# Designing a minibinder for a bacterial transcriptional regulator

A phenylalanine near the N-terminus is the landmark of this site on a bacterial transcriptional regulator. Around it lie helices that mix hydrophobic side chains with acidic ones. The binder is a helical protein of 90 residues.

Target sequence: MALTSDFKKTIRDRAQNDKSFRQALLIEAVSELLADNLDVAKSLLRDYINATIAFEPLAKKIHKNSKSLQRMFSKSGNPTAESLFSVISVLQEAEGIKLTVSVAH

Starting binder: QSSRSREERLSEAIREVLRAISALRDEALSELERADPEDKEEYRRLIFRYIRAFARALVEDLRREEDISSEEVEELLAAVDEEVFRELAR

Co-folded model of the target and the binder:
Amino acid sequence: MALTSDFKKTIRDRAQNDKSFRQALLIEAVSELLADNLDVAKSLLRDYINATIAFEPLAKKIHKNSKSLQRMFSKSGNPTAESLFSVISVLQEAEGIKLTVSVAH
Amino acid sequence: QSSRSREERLSEAIREVLRAISALRDEALSELERADPEDKEEYRRLIFRYIRAFARALVEDLRREEDISSEEVEELLAAVDEEVFRELAR
């Protein structure tokens, strides 16, 4: 069962109205990809997309079918690296940021 | 309106941040308790990342507004991570 409506509503409302929070979500999602936690990364990206650009406009920007894109980010979905990076690129552009990496010891 | 010193304003702002994080954590713990046993670990990891993103956003806003040091920011974030992780692991 998914998270309850109260928690999810709090997260959604924040993502819609808080640029720092949206940026932190993107950072966490990419961090999870680097940690090989695809399921968590997909969930974070899905929630970000639903709170911001939505899947249909995103799919148009990357020239993919919206339902196919939604399935890729579902629990059972397995997106290609090409699709993941295309999505991340559009989200960075839409947010007006450039994510970079650094080494933590 | 506050006529308080910067130190008093910062102290109050930190408390407000911690209260907001704690409130979200309490909602998340409630959600986790109701989750199916087979989904709990996945939900725990996801909830941790949402709370961490939320905390980082609040602390970053505080850094910009109150000019706190990078060390103070990282100490605060580390304390939040430790507390949230411990509570979620129960």

At the start, binder helix 1 lies against that phenylalanine, F7, and the target's T4 and T10. Helix 2 also reaches F7 and runs across the target's F21, L25 and L44, meeting the acidic E28, E32 and D47.

All structures and effects here come from comparing computed predictions, not from measurement. Each design makes substitutions in the parent sequence, meaning the best binder so far, and is judged against it.

## I47Y/R49P/A57S/D81S

How does I47Y/R49P/A57S/D81S affect predicted affinity for the target?

Result: Predicted affinity increases greatly, and this design becomes the parent sequence.

In helix 2, P49 gives up arginine's salt bridges to target E28 and E32 but packs against target V40 and L44. Y47 keeps target F7 while losing L3, S57 touches what alanine did, and position 81 lies off the interface. Binder R45 gains a salt bridge to target D39. Helix 2 may sit better overall, but no single substitution can be credited.

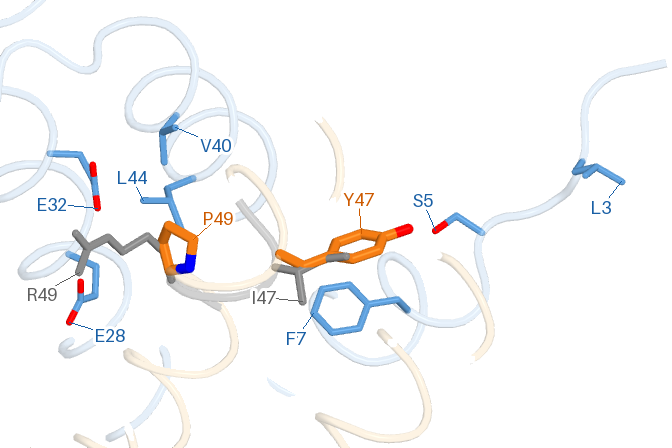
R49P and I47Y near target F7, V40 and L44, with old side chains gray, new ones orange and target residues blue. Throughout, dashed lines are the polar contacts of just the one model drawn; the text follows the consensus of the predictions, so the two can differ.

## E31L/R45E/R52K/A53V

Is the E31L/R45E/R52K/A53V design predicted to out-bind the parent sequence?

Result: No, it falls far short in the prediction.

Reversing the charge at 45 trades a salt bridge with target D39 for one with K75. K52 pairs with target E32 but not E28, and V53 adds target F21. L31 moves from target F7 to L3, while binder L24 and A28 also lose F7. A loosened helix 1 may contribute.

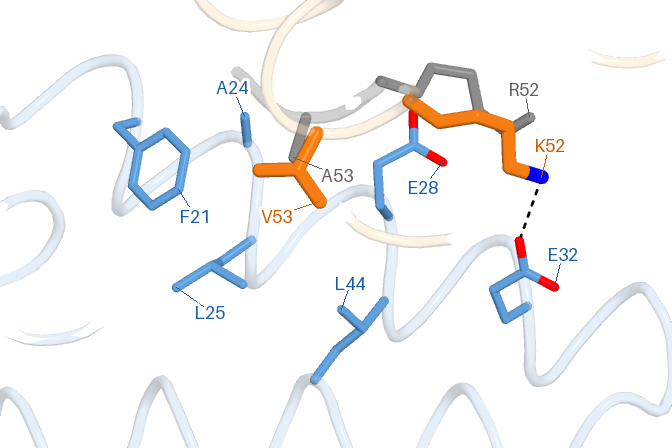
A53V and R52K near target F21, E28 and E32.

## R45T/Y47W/F54L/R56E

Compared with the parent sequence, does R45T/Y47W/F54L/R56E improve modelled binding?

Result: No, modelled binding declines.

T45 loses the salt bridge to target D39, and E56 puts a negative charge beside target E28, where arginine paired with it. W47 adds target K8, and L54 keeps phenylalanine's partners. Removing arginines from an acidic surface is a plausible cost.

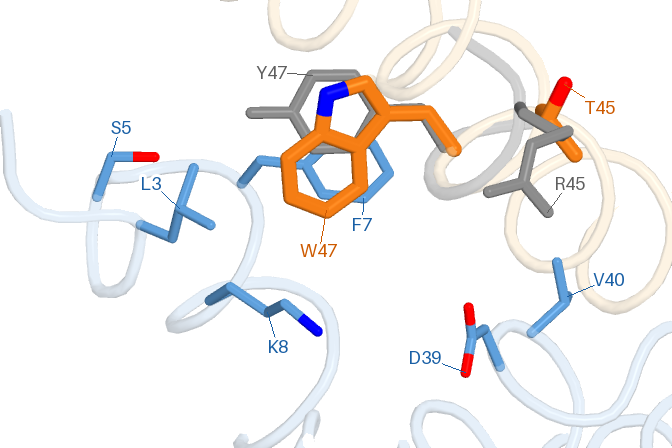
Y47W and R45T near target F7, K8, D39 and V40.

## R52H/A53I/F54E/R56Y

Is predicted binding diminished or enhanced in the R52H/A53I/F54E/R56Y design?

Result: It is predicted to be sharply diminished.

H52 and Y56 forfeit the arginines' salt bridges to the target's E28/E32 patch, although histidine hydrogen-bonds to E28. E54 pairs with target R14 but abandons F21, which the bulkier I53 now touches. The new contacts apparently cannot replace the lost charge pairing and aromatic packing.

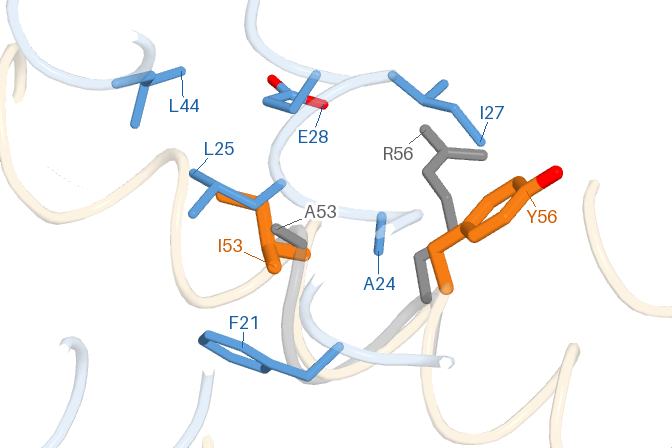
A53I and R56Y near target F21, A24, I27 and E28.

## Y50K

After Y50K, is the binder expected to attach to the target better than before?

Result: Yes, it is expected to attach better, and K50 joins the parent sequence.

Tyrosine, midway along helix 2, packs against target F7, I11, L25 and L44 and hydrogen-bonds to S43 and D47. Lysine gives up much of that packing but still touches F7, bonds to S43 and forms a salt bridge with D47. This lone substitution suggests that matching the aspartate's charge can outweigh broad hydrophobic contact.

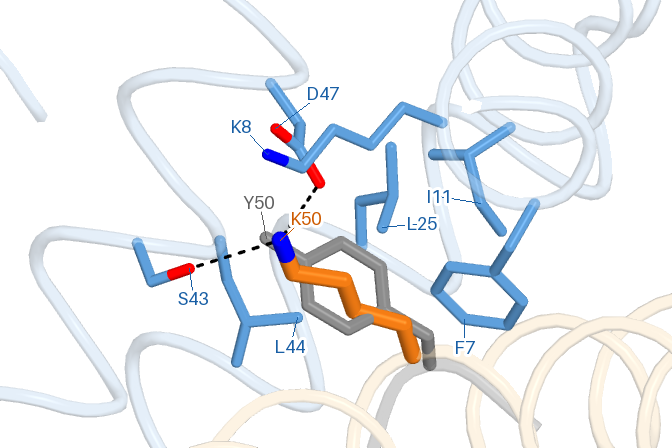
Y50K near target F7, S43, L44 and D47.

## K50R/I51V/R56Y/L58Y

What is the effect of K50R/I51V/R56Y/L58Y on computed affinity?

Result: Computed affinity decreases steeply.

R50 keeps the salt bridge to target D47, and Y58 hydrogen-bonds to target R14. However, the shorter V51 loses target F7, Y56 loses the bridge to target E28, and binder L24 slips off target T10 and I11. A positive charge at 50 is evidently not sufficient, though arginine itself may not be at fault.

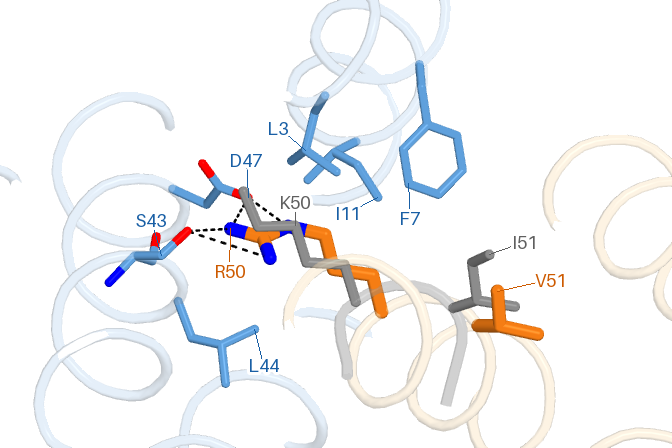
K50R and I51V near target F7, S43 and D47.

## E31Y

Can the E31Y design out-bind the parent sequence in the prediction?

Result: No, its predicted binding falls far short.

Glutamate in helix 1 rests on target T4 and F7, whereas tyrosine finds no stable partner. Further along the helix, binder L24 loses target T10 and I11. The large ring probably suits this spot poorly and disturbs how the helix sits.

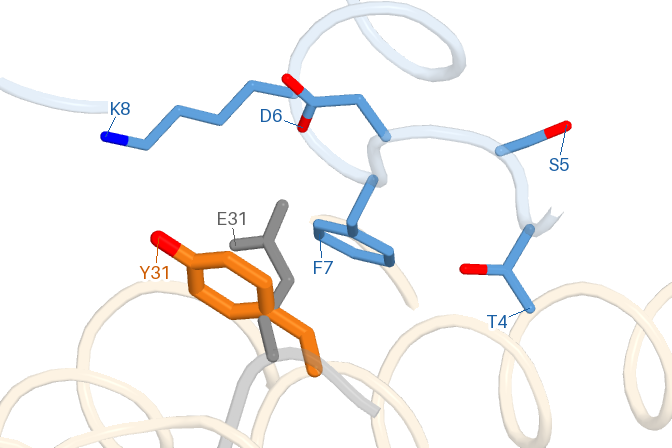
E31Y near target T4, S5 and F7.

## D61K

Does the D61K design show improved predicted binding over the parent sequence?

Result: No, predicted binding declines.

Aspartate, late in helix 2, hydrogen-bonds to target S20 but lies near the like-charged D18. Lysine forms a salt bridge with target D18 and merely packs against S20. Perhaps the hydrogen bond is worth more than a charge pair at the edge of the site.

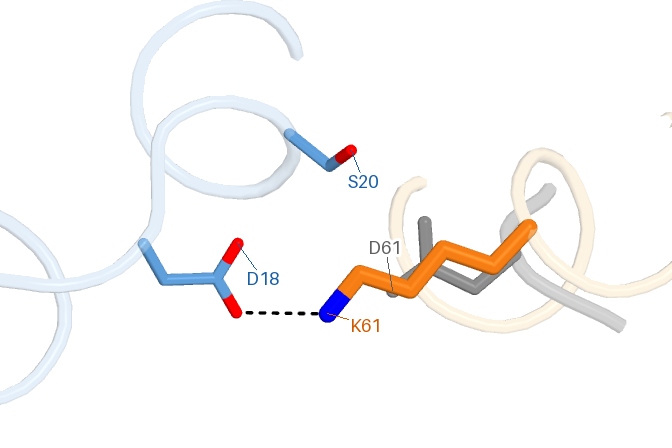
D61K beside target D18 and S20.

## L24V/R34A/L46F/S57A

Does L24V/R34A/L46F/S57A diminish or enhance modelled binding?

Result: Modelled binding is greatly diminished.

The shorter V24 keeps target F7 but no longer reaches T10 or I11, and A34 loses target T4. F46 extends from target V40 to D39 and S43, while A57 keeps serine's partners. Thinner packing along helix 1 is a likely cost, but it is not isolated.

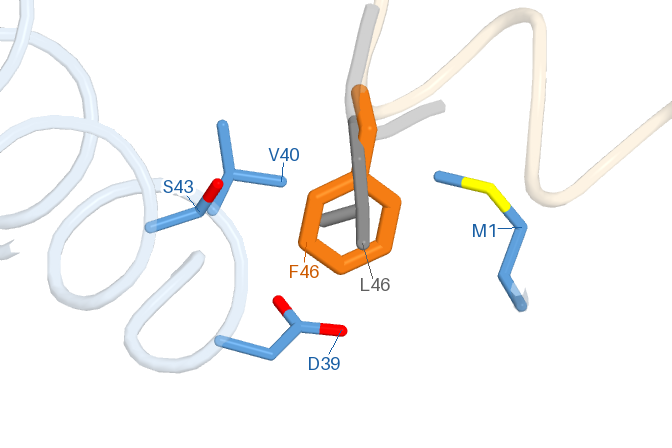
L46F near target D39, V40 and S43.

## E31D/R45G/P49R/K50S

With E31D/R45G/P49R/K50S, is the binder predicted to attach better than before?

Result: No, it is predicted to attach much less well.

G45 and S50 remove the salt bridges to target D39 and D47, and restoring R49 loses target L44 without restoring its original charge pairs. D31 hydrogen-bonds to target S5 and the D6 backbone. The losses along helix 2 probably dominate.

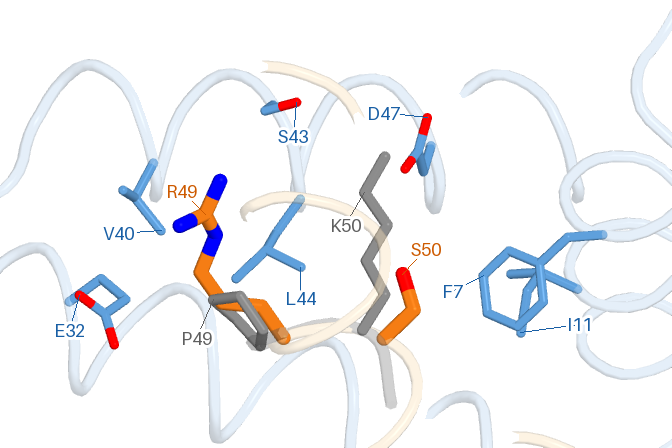
K50S and P49R near target E32, V40, L44 and D47.

## R45M/Y47E/K50L/R64Y

How does predicted affinity respond to R45M/Y47E/K50L/R64Y?

Result: Predicted affinity decreases by a wide margin.

L50 packs against target F7, I11 and L44, but neither it nor M45 can pair with the target's D47 or D39. E47 puts a charge against the hydrophobic target residues L3 and F7, and Y64 makes no lasting contact. Hydrophobic packing seems a poor exchange for the salt bridges.

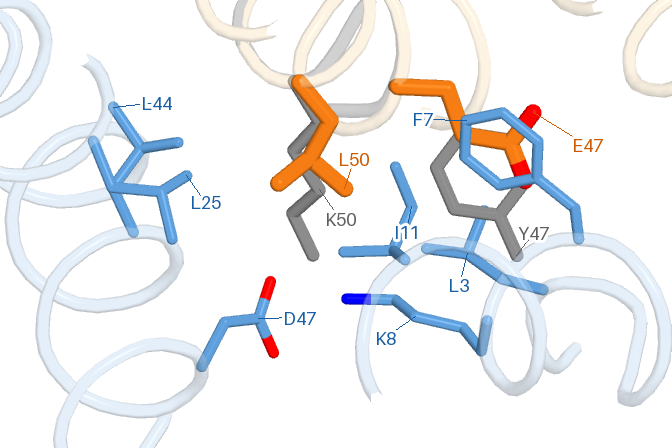
K50L and Y47E near target L3, F7, L44 and D47.

## L24F/E31K/L46I/F54V

Is the L24F/E31K/L46I/F54V design expected to out-bind the parent sequence?

Result: No, it is expected to fall short.

F24 adds target R14, I46 adds target S43, and V54 retains target R14 and F21. K31 hydrogen-bonds to target T4 but leaves F7, as does binder A28, and binder E27 loses its bond to target T10. Helix 1 may be displaced despite the added contacts.

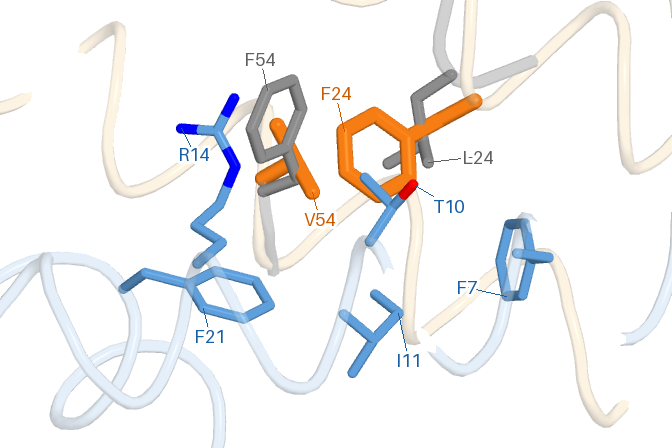
L24F and F54V near target F7, I11, R14 and F21.

## L24M/A28K/K50Q/I51L

Set against the parent sequence, does L24M/A28K/K50Q/I51L improve computed binding?

Result: No, computed binding declines severely.

The binder cannot be placed reliably, so its new contacts are unknown. All four original residues touch target F7. Lysine may crowd the space that A28 fills, and glutamine lacks the charge to pair with target D47, but both explanations are conjecture.

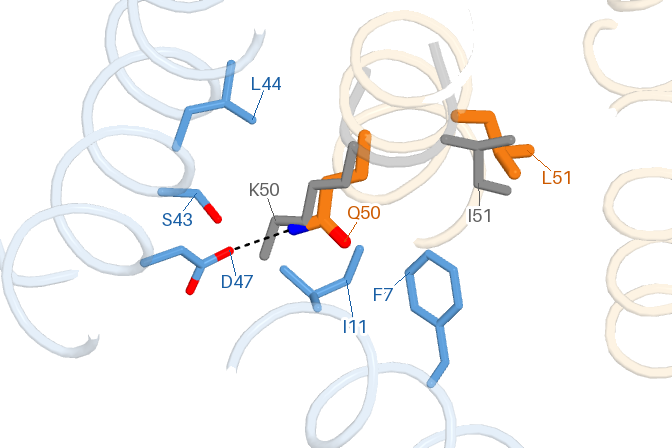
K50Q and I51L near target F7, S43 and D47.

## L24F

Is predicted binding diminished or enhanced by L24F alone?

Result: It is predicted to be diminished.

Phenylalanine touches target F7, T10 and I11, just as leucine does. The difference lies nearby: binder E31 and K50 both lose target F7, and K50 trades packing on target S43 for I11. The larger ring probably nudges its neighbors out of place.

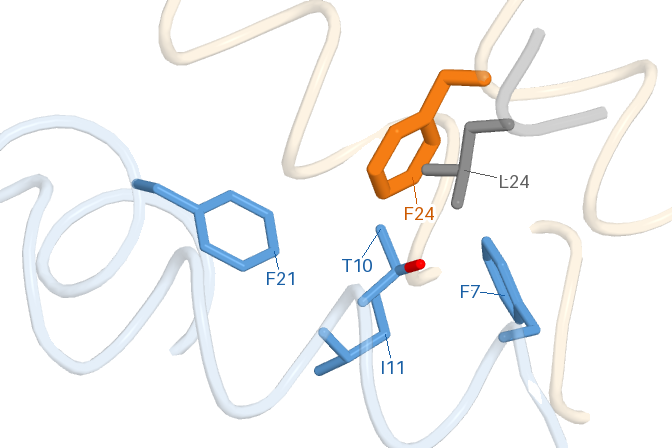
L24F near target F7, T10 and I11.

## V17I/E31D/K40R/L46F

After V17I/E31D/K40R/L46F, does the modelled binder attach better than before?

Result: Yes, it is predicted to attach better, and it becomes the parent sequence.

D31 leaves target F7 but hydrogen-bonds to the backbone of T4. F46 covers target D39, V40 and S43, where leucine reaches only V40. Binder I17 and R40 stay off the interface. The new bond and broader packing may help, although neither is isolated. E31D and L46F each appear in an earlier, weaker design, so the accompanying substitutions matter.

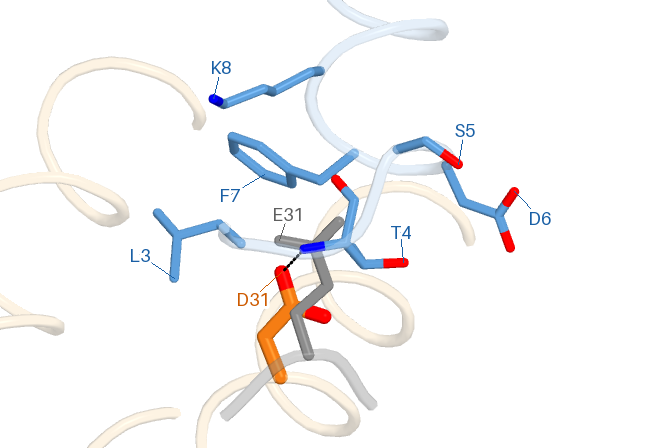
E31D near target T4, S5 and F7.

## E71R

What does E71R do to predicted affinity?

Result: Predicted affinity decreases.

Position 71 is in helix 3, and neither side chain makes steady contact with the target. Elsewhere, binder K50 loses packing on target S43, while binder R45 and A53 gain target N37 and E28, respectively. These shifts do not explain the decline.

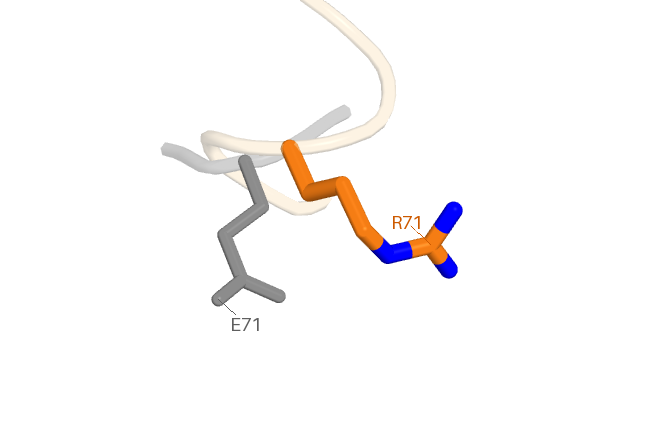
E71R, with no target residue close enough to be drawn.

## L24N/F46I/K50F/R52K

Can L24N/F46I/K50F/R52K out-bind the parent sequence, as modelled?

Result: No, modelled binding falls far short.

F50 regains tyrosine-like packing but loses the hydrogen bond to target S43 and the salt bridge to D47. N24 loses target T10 and I11, I46 loses steady contact altogether, and K52 bridges target E28 but not E32. Both helices probably lose part of their grip.

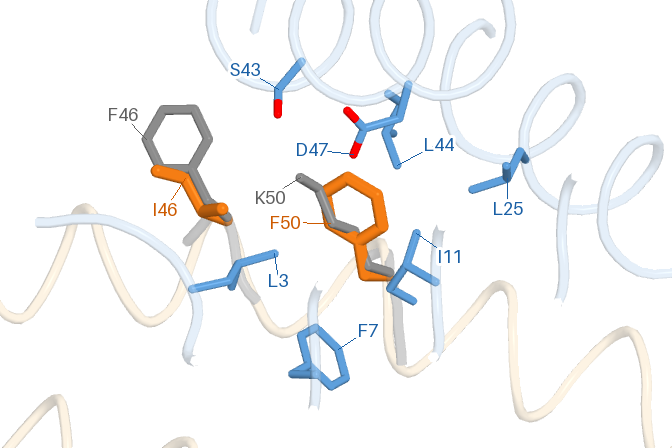
K50F and F46I near target F7, S43, L44 and D47.

## A28V/R52N/A53V/S57L

Relative to the parent sequence, is binding predicted to improve with A28V/R52N/A53V/S57L?

Result: No, it is predicted to decline sharply.

No trustworthy arrangement of the complex emerges. In the parent sequence, small residues at 28, 53 and 57 sit against target F7 or F21, so enlarging them may hold the helices away. N52 also removes the charge that pairs with target E28 and E32.

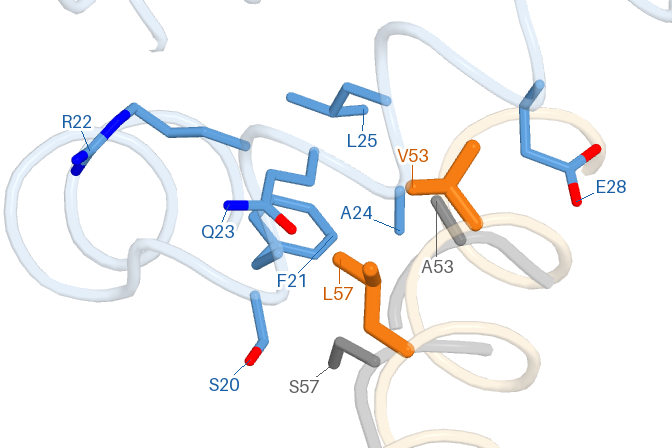
A53V and S57L near target S20, F21 and A24, with the variant laid onto the parent sequence's pose.

## What the target wants from a binder

The best design combines I47Y/R49P/A57S/D81S, Y50K and V17I/E31D/K40R/L46F. It is predicted to bind far better than the starting binder, with a confidently modelled interface.

Final binder: QSSRSREERLSEAIREILRAISALRDEALSDLERADPEDREEYRRFYFPKIRAFARSLVEDLRREEDISSEEVEELLAAVSEEVFRELAR

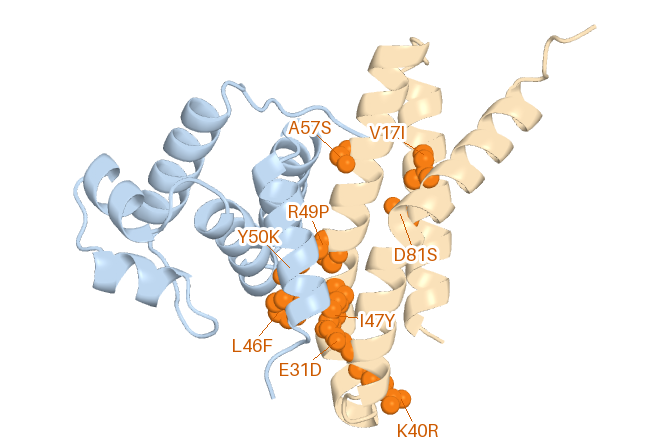
The whole final complex, with the target pale blue, the binder pale orange and side chains that differ from the start as orange spheres.

The predictions favor close packing around target F7, supplied by binder L24, A28, Y47 and I51. Leucine is preferred to phenylalanine at 24, and a short acidic residue at 31 can bond to the target's T4 backbone. Against target F21, the best design keeps small residues at 53 and 57 and phenylalanine at 54, while binder F46 and P49 cover target V40.

They also favor positive charges facing the target's acids: binder K50 at D47, R45 at D39, R52 at E28 and E32, and R56 at E28. Only lysine at 50 is supported by a lone substitution. Charge matching has limits, since binder D61, bonded to target S20, is preferred to a lysine paired with D18.

The predictions argue against aromatic rings at 24 and 31 and, less directly, against enlarging the small interface residues or removing the positive charges along helix 2.